The target is a ribonuclease PIN domain-containing protein.

Target sequence: MTGGAEGAVLDTTALLHWPLERLAGGVCCPTQLDELERLSPARRMLVEAAQIEWMNPSPAHFEAATSAAASTGDLPRLSTVDLEVLALSLGLQRPLVTDDYRLQNVAMKAGIEARSLATRGAKQQWSWVWRCTGCGKEHDVSTGAKRERDGPGPDCDVCGSPTVMKRPRR

Starting minibinder sequence: QMEESIRIKTNLVIIISRLLPKYQRKLRRLKRAGKQGTKEYKMTKYLIGILQDYIDMYIYQLKNPQ

Predicted structure:
């Protein structure tokens, strides 16, 4: 049960899946909101509430991130948003949170600490379920879903609608 | 540490509570315009539900700290 992100730069997967309270104090690029909107409009709205510092990397830091990715050979596999996120980490000298192996590789080559999304705080005190927004079916929050208590869960296996994390009905 | 978690969750409740009326007003406008069958109406209703659920979750957690 630690506090927020403590100034780490967060990739879009963290924005999509981390509990909102864990995002607090994180640093992100505004173009990540466009990416969230395409993936989950609901999550995009919630992330804007999450006390994140939004800033753009300088063109110089973006060029440095691009050069680092080219030097490792990862550049063709990284999106522009990935490079912007890396550029923020470089310019701010802050850790980068990502599970993307390629982005981790470039960050480490560039001297930036990379952290996996799996670095979680204390275990939850109570259980949650994924509830389908279409049909209302409740699904277990399994270890495979990690600690993604906020935002959209997996699509419902009954009707295909997105699921969201809820308290069990009682 | 505990104080920080409480502060973050309290701020989330405040912020989400300010957003909720905006979407509720949008839903009422769409209903008055006869647009209840549209994708926009369904999405707005879905978002309202999500905002209410997050408020409920964080209030519950604030009343029942670990």
């Amino acid at each position: 049960m630690t506090g927020g992100a403590e100034g780490a730069v967060l990739d879009t997967t963290a924005l999509l899946h981390w509990p909102l309270e864990r995002l607090a104090g994180g640093v992100c690029c505004p173009t990540q909101l466009d990416e969230l909107e395409r993936l989950s409009p609901a999550r995009r709205m919630l992330v804007e509430a999450a006390q994140i510092e939004w800033m753009n990397p300088s063109p110089a830091h973006f060029e440095a991130a691009t050069s680092a990715a080219a030097s490792t050979g990862d550049l063709p596999r990284l999106s522009t948003v990935d490079l912007e996120v890396l550029a923020l980490s470089l310019g701010l000298q802050r850790p980068l949170v990502t599970d993307d192996y390629r982005l981790q590789n470039v960050a480490m080559k560039a001297g930036i600490e990379a952290r996996s999304l799996a670095t979680r705080g204390a275990k939850q005190q109570w259980s949650w379920v994924w509830r389908c927004t279409g049909c209302g079916k409740e699904h277990d929050v399994s270890t495979g879903a990690k600690r993604e208590r906020d935002g959209p869960g997996p699509d419902c296996d009954v009707c295909g609608s997105p699921t969201v994390m809820k308290r069990p009905r009682r | 540490q505990m104080e920080e978690s409480i502060r973050i969750k309290t701020n989330l409740v405040i912020i989400i509570s300010r957003l909720l009326p905006k979407y509720q007003r949008k839903l009422r406008r769409l209903k008055r315009a006869g647009k209840q069958g549209t994708k926009e109406y369904k999405m707005t209703k879905y978002l309202i539900g999500i905002l209410q659920d997050y408020i409920d979750m964080y209030i519950y957690q604030l009343k029942n700290p670990q």

Every structure and binding effect described here is computed by a predictive model, not measured.

The first design combines Q1S, at the binder's N-terminus, with I50V in helix 2. Q1 only brushes target M1, and I50 grazes target A42 and L46. With these mutations, predicted binding is greatly enhanced, and the variant becomes the reference, the best design so far and the base for further mutations. The binder shifts, and V50 settles against target A42, M45 and L46, while S1 holds no steady contact. The shorter valine may let helix 2 sit closer to this hydrophobic patch, though neither mutation is tested alone.

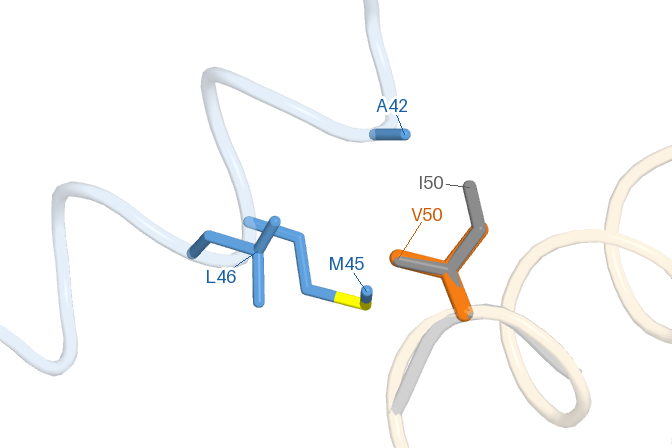
I50V beside target A42, M45 and L46, with the old binder laid onto the new pose, the old side chain gray, the new one orange and target residues blue. Dashes in these pictures mark polar contacts in a single prediction; the discussion ignores those that don't recur across predictions.

D56W replaces a helix 2 aspartate that has no steady contact with the target. The variant's predicted affinity comes out far behind that of the reference. The tryptophan finds no lasting partner either, and the pose shifts. Added bulk or lost negative charge could be responsible, but the contacts do not explain the result.

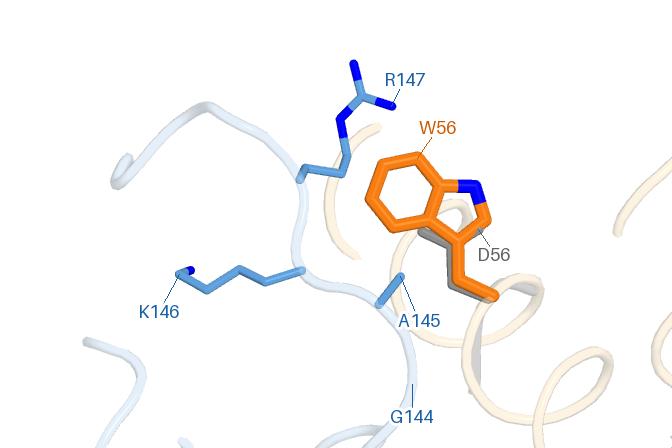
D56W near target G144, A145, K146 and R147.

The next design pairs L12M in helix 1 with Q66E at the C-terminus. L12 rests against target L20 and E21, while Q66 has no regular partner. Of the two designs, the reference is predicted to be much the better binder. The model cannot place the variant with confidence. Losing leucine's branched shape at the interface is a plausible cause, but the added terminal charge may also matter.

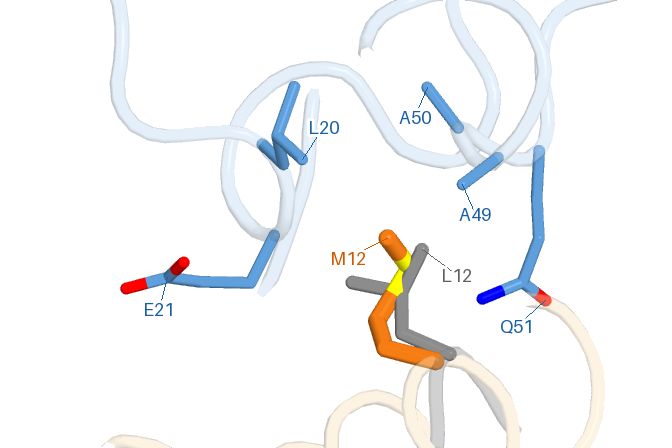
L12M among target L20, E21, A49, A50 and Q51.

D53Q and Y58R both fall in helix 2. D53 makes no steady contact, whereas Y58 lies against target E21 and hydrogen bonds to it. The prediction places this variant far below the reference, and no reliable pose emerges. Arginine could in principle pair with a glutamate, but it may be a poor substitute for tyrosine's ring and hydroxyl. The share due to D53Q is unknown.

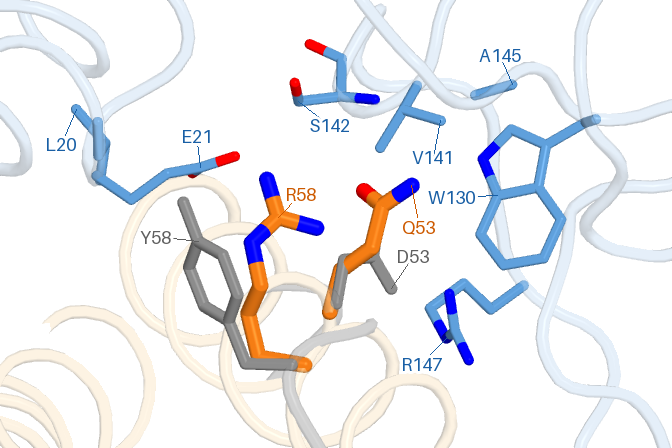
D53Q and Y58R laid onto the reference pose, with target L20, E21, W130 and R147.

I15L in helix 1 comes with Q61R in helix 2. I15 contacts target A49, and Q61 lightly touches target E21 and M165. In the model, the pair seems to hurt binding badly. The variant's placement is uncertain, leaving no new contacts to interpret. Altered branching at position 15 or a long, charged side chain at 61 could each disturb the fit.

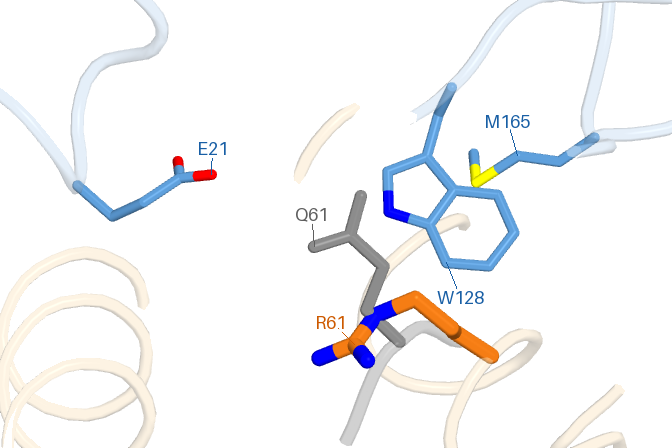
Q61R laid onto the reference pose, near target E21, W128 and M165.

D53T changes only the helix 2 aspartate at position 53, which has no steady target partner. Placed in the reference, it shifts predicted binding favorably and is carried forward. T53 now meets target W130 and R147, and binder Y60 gains contact with target W128. Threonine's methyl group probably suits an aromatic ring and the hydrocarbon part of arginine better than a carboxylate does.

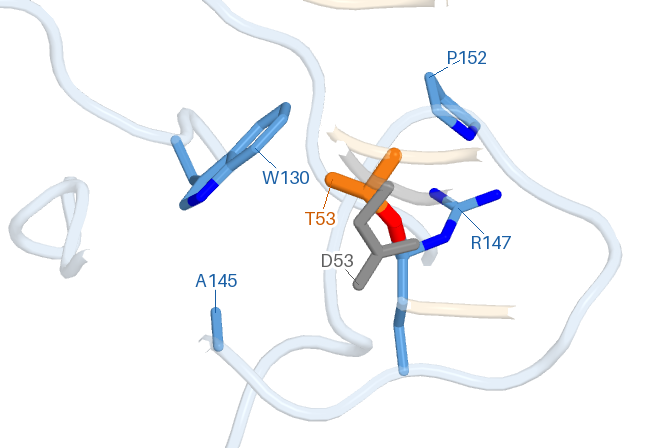
D53T with target W130, A145, R147 and P152.

L12M now appears with L47Y in helix 2. L12 contacts target L20 and E21, and L47 sits on target A42 and M45. In their presence, predicted binding is sharply diminished. In a shifted pose, M12 touches target L20, A49 and A50 but leaves E21, and Y47 adds target P41. Meanwhile, binder V50 loses target A42, and binder M57 loses target M165. The longer side chains may gain their contacts by displacing the rest of the binder, though the two effects cannot be separated.

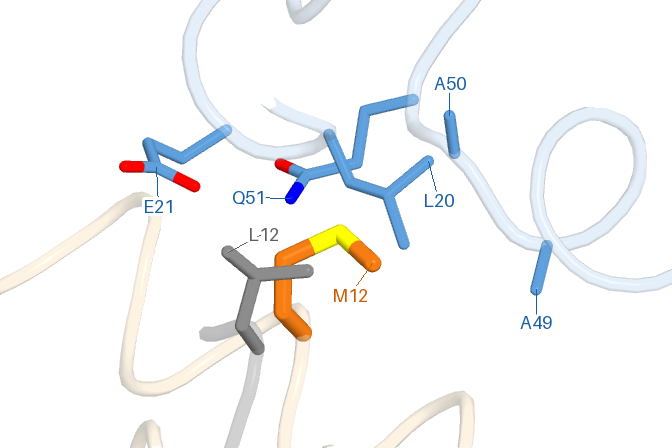
L12M beside target L20, E21, A49, A50 and Q51.

G49E and Q61S alter helix 2, where G49 grazes target R147 and Q61 now rests on target W128. Set against the reference, the variant's computed affinity falls far behind. The model settles on no dependable arrangement. Glutamate may need room that glycine does not, or serine may be too short to reach the target tryptophan.

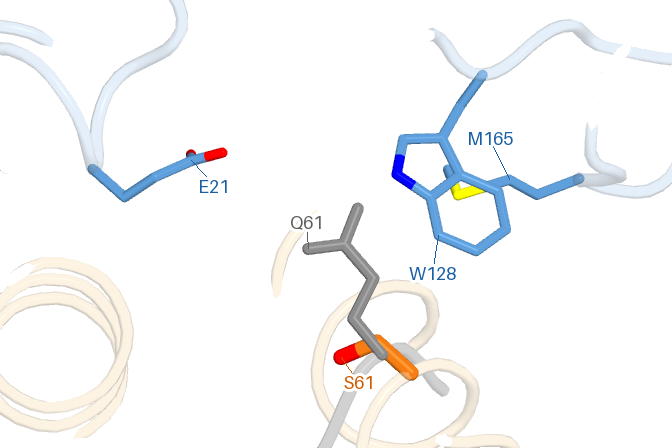
Q61S laid onto the reference pose, near target E21, W128 and M165.

S1N changes the N-terminal serine, whose backbone hydrogen bonds to that of target M1. Neither the variant nor the reference is predicted to be the clearly better binder, so S1 stays. N1 only brushes target M1, T2 and G3, while binder Y60 picks up target M165. Contacts between chain ends are often mobile, which may be why the exchange matters little.

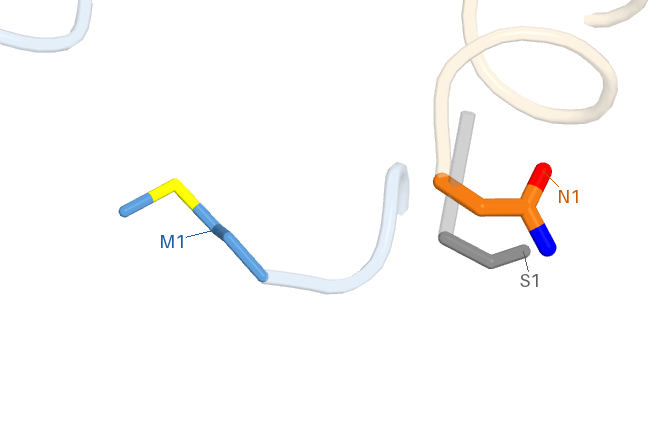
S1N beside target M1.

I16L alters a helix 1 residue that only just reaches target A49. The prediction places it above the reference, and it is carried forward. L16 packs against target A49. On the other helix, binder Y60 leaves target W128 to lie against target M165 and hydrogen bond to its backbone. Leucine branches farther from the backbone than isoleucine, which may bring its methyl groups within better reach of the small alanine.

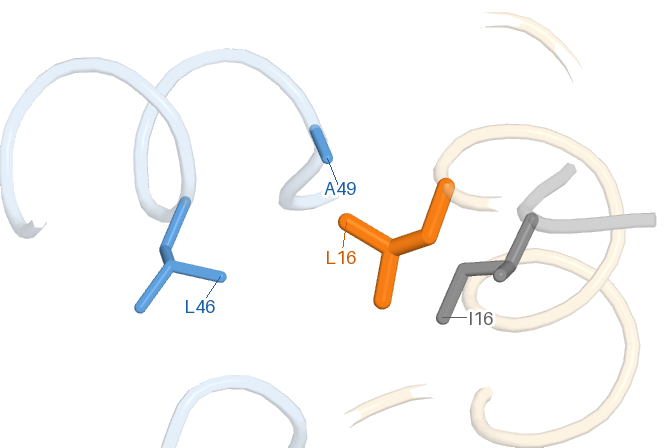
I16L with target L46 and A49.

V50M replaces the helix 2 valine seated on target A42, M45 and L46. The mutation seems to hurt binding in the model. The pose shifts, and M50 merely skims target L46, V141 and G144. Binder Y60 moves from target M165 back to target W128, while binder T53 gains target M165. As with the original isoleucine, a side chain larger than valine appears to fit this patch less well.

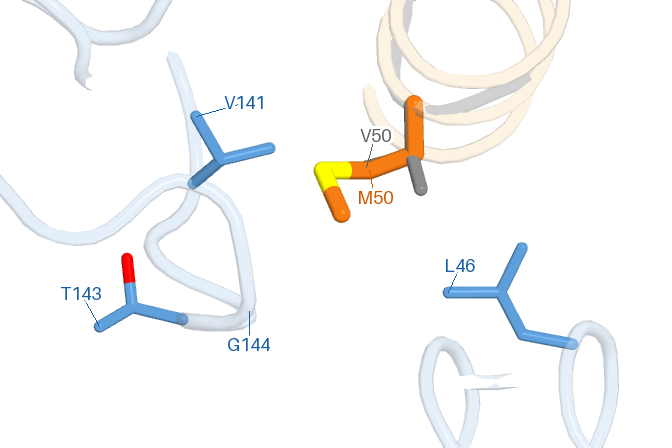
V50M near target L46, V141, T143 and G144, with the old binder laid onto the new pose.

N64E lies in the binder's C-terminal loop, where N64 has no steady target contact. It leaves predicted binding about where it was and is not kept. E64 also lacks a partner, although binder Y60 gains contact with target V164. The new charge probably stays in solvent.

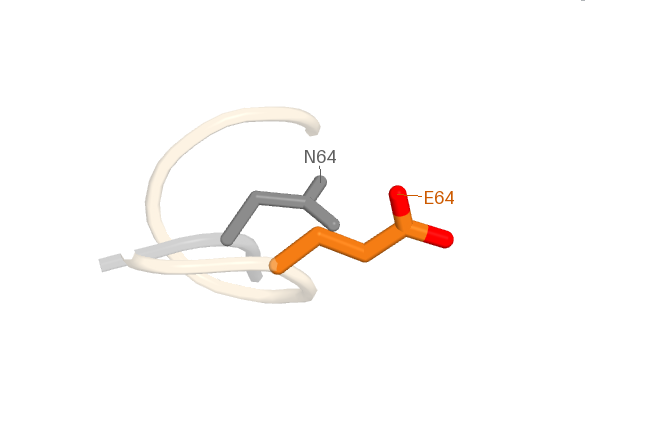
N64E, with no target residue close enough to be drawn.

L12K puts lysine in place of the helix 1 leucine that lies against target L20 and E21. With this mutation, modelled binding is greatly diminished, and the binder cannot be confidently positioned. Here the effect belongs to position 12 alone. A possible salt bridge to target E21 apparently cannot replace leucine's hydrophobic fit, and the two designs containing L12M are consistent with shape mattering too.

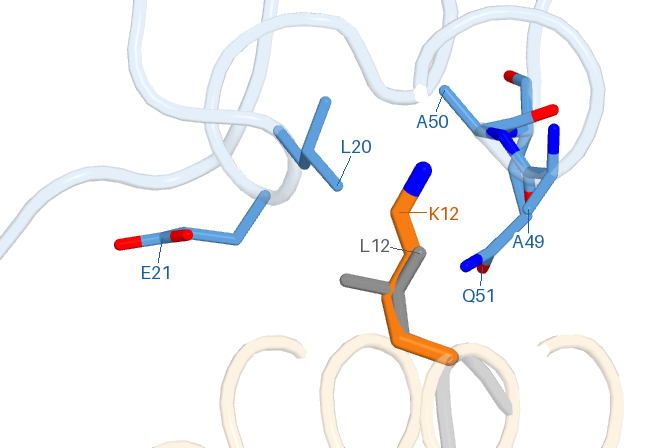
L12K laid onto the reference pose, among target L20, E21, A49, A50 and Q51.

R7Y swaps a helix 1 arginine that makes glancing contact with target Q51. Its predicted affinity comes out about even with the reference, which is retained. Y7 has no steady partner, the pose shifts, and binder Y60 loses its hydrogen bond to target M165. Neither that bond nor the arginine seems essential.

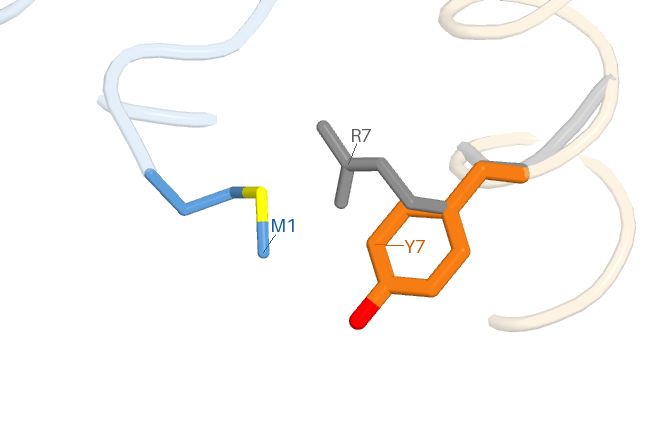
R7Y with target M1, the old binder laid onto the new pose.

E4N removes a charge early in helix 1, where E4 brushes target G3. Between variant and reference, the model finds no clearly better binder, and E4 stays. N4 touches the same glycine just as lightly, which suggests a peripheral position. The pose shifts, and binder M57 and Y60 both lose target M165 at no evident cost.

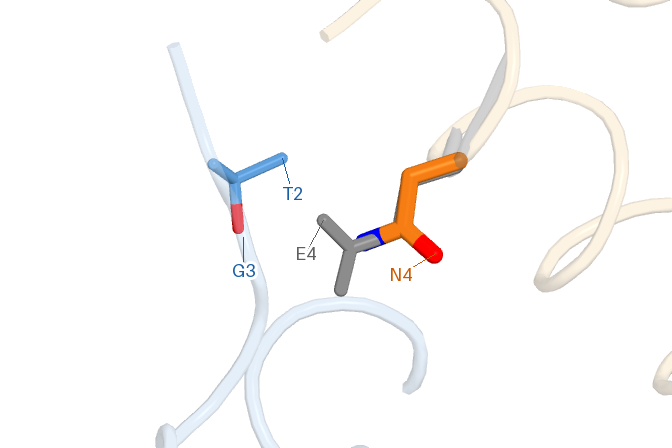
E4N near target T2 and G3, the old binder laid onto the new pose.

S5F in helix 1 is paired with Y54M in helix 2. S5 has no regular partner, while Y54 covers target L20 and L46. The prediction ranks this design far below the reference. F5 reaches target M1 and M54 keeps both target leucines, but the binder moves. L16 loses target A49, M43 loses target P41, and L47 trades target A42 for target L46. Methionine may support the interface less well than a rigid ring, or phenylalanine may draw the binder out of position.

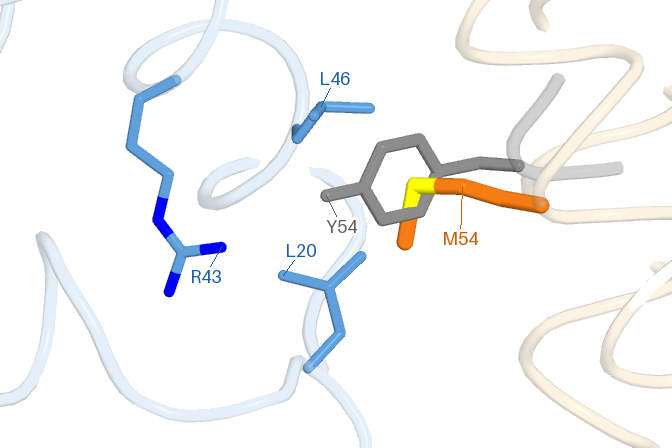
Y54M with target L20, R43 and L46.

I8H changes a helix 1 isoleucine that contacts target E21 and A24 and makes a backbone hydrogen bond with target Q51. In the model it seems binding-neutral, so the reference stands. H8 keeps both packing partners without the hydrogen bond, and binder Y60 loses its contacts with target M165. This partly polar site seems to accept a histidine ring about as readily as isoleucine.

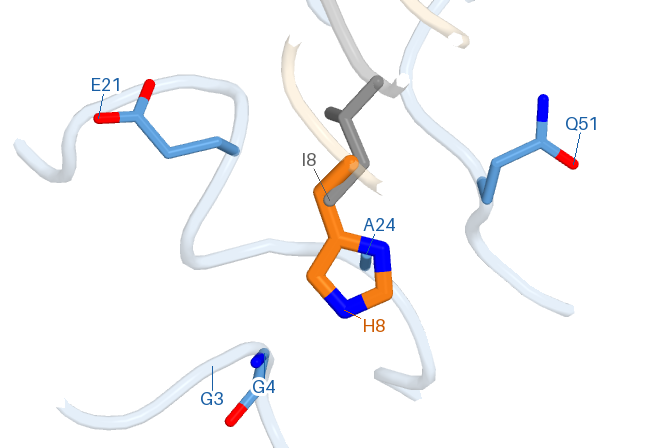
I8H among target G3, G4, E21, A24 and Q51.

The best design overall carries Q1S, I16L, I50V and D53T. It is predicted to bind far better than the start, and its interface is modelled with confidence.

Final sequence: SMEESIRIKTNLVIILSRLLPKYQRKLRRLKRAGKQGTKEYKMTKYLIGVLQTYIDMYIYQLKNPQ

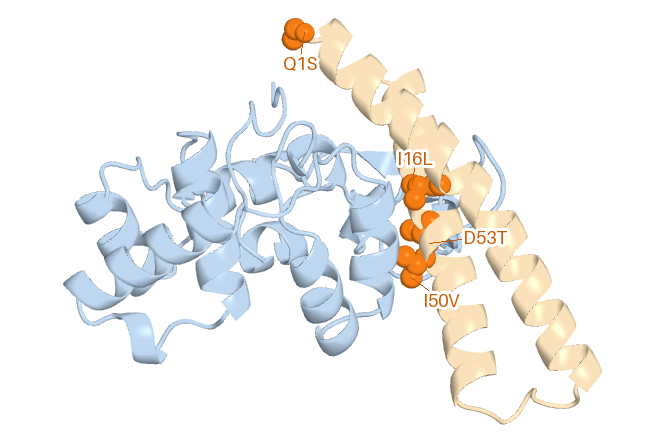
The whole final complex, with the target pale blue, the binder pale orange and the side chains that differ from the start as orange spheres.

The predictions favor a closely fitted hydrophobic face spanning both binder helices. On helix 1, this means leucine at 12 against target L20 and E21, with I15 and L16 against target A49. On helix 2, it means a compact valine at 50 on target A42, M45 and L46, flanked by binder L47 and L51. Threonine is preferred to aspartate at 53. The favored design also keeps Y54 on target L20 and L46, Y58 hydrogen bonded to target E21, and Q61 on target W128. The evidence for positions 15, 47, 54, 58 and 61 comes only from paired mutations, however, and position 51 is untested.

The predictions argue against lysine at 12, methionine at 50 and tryptophan at 56, and less directly against methionine at 12. Positions 1, 4, 7, 8 and 64 tolerate the single mutations tried, and the hydrogen bond from binder Y60 appears dispensable. A side chain that reaches additional target residues is expected to help only if the central hydrophobic contacts stay in place.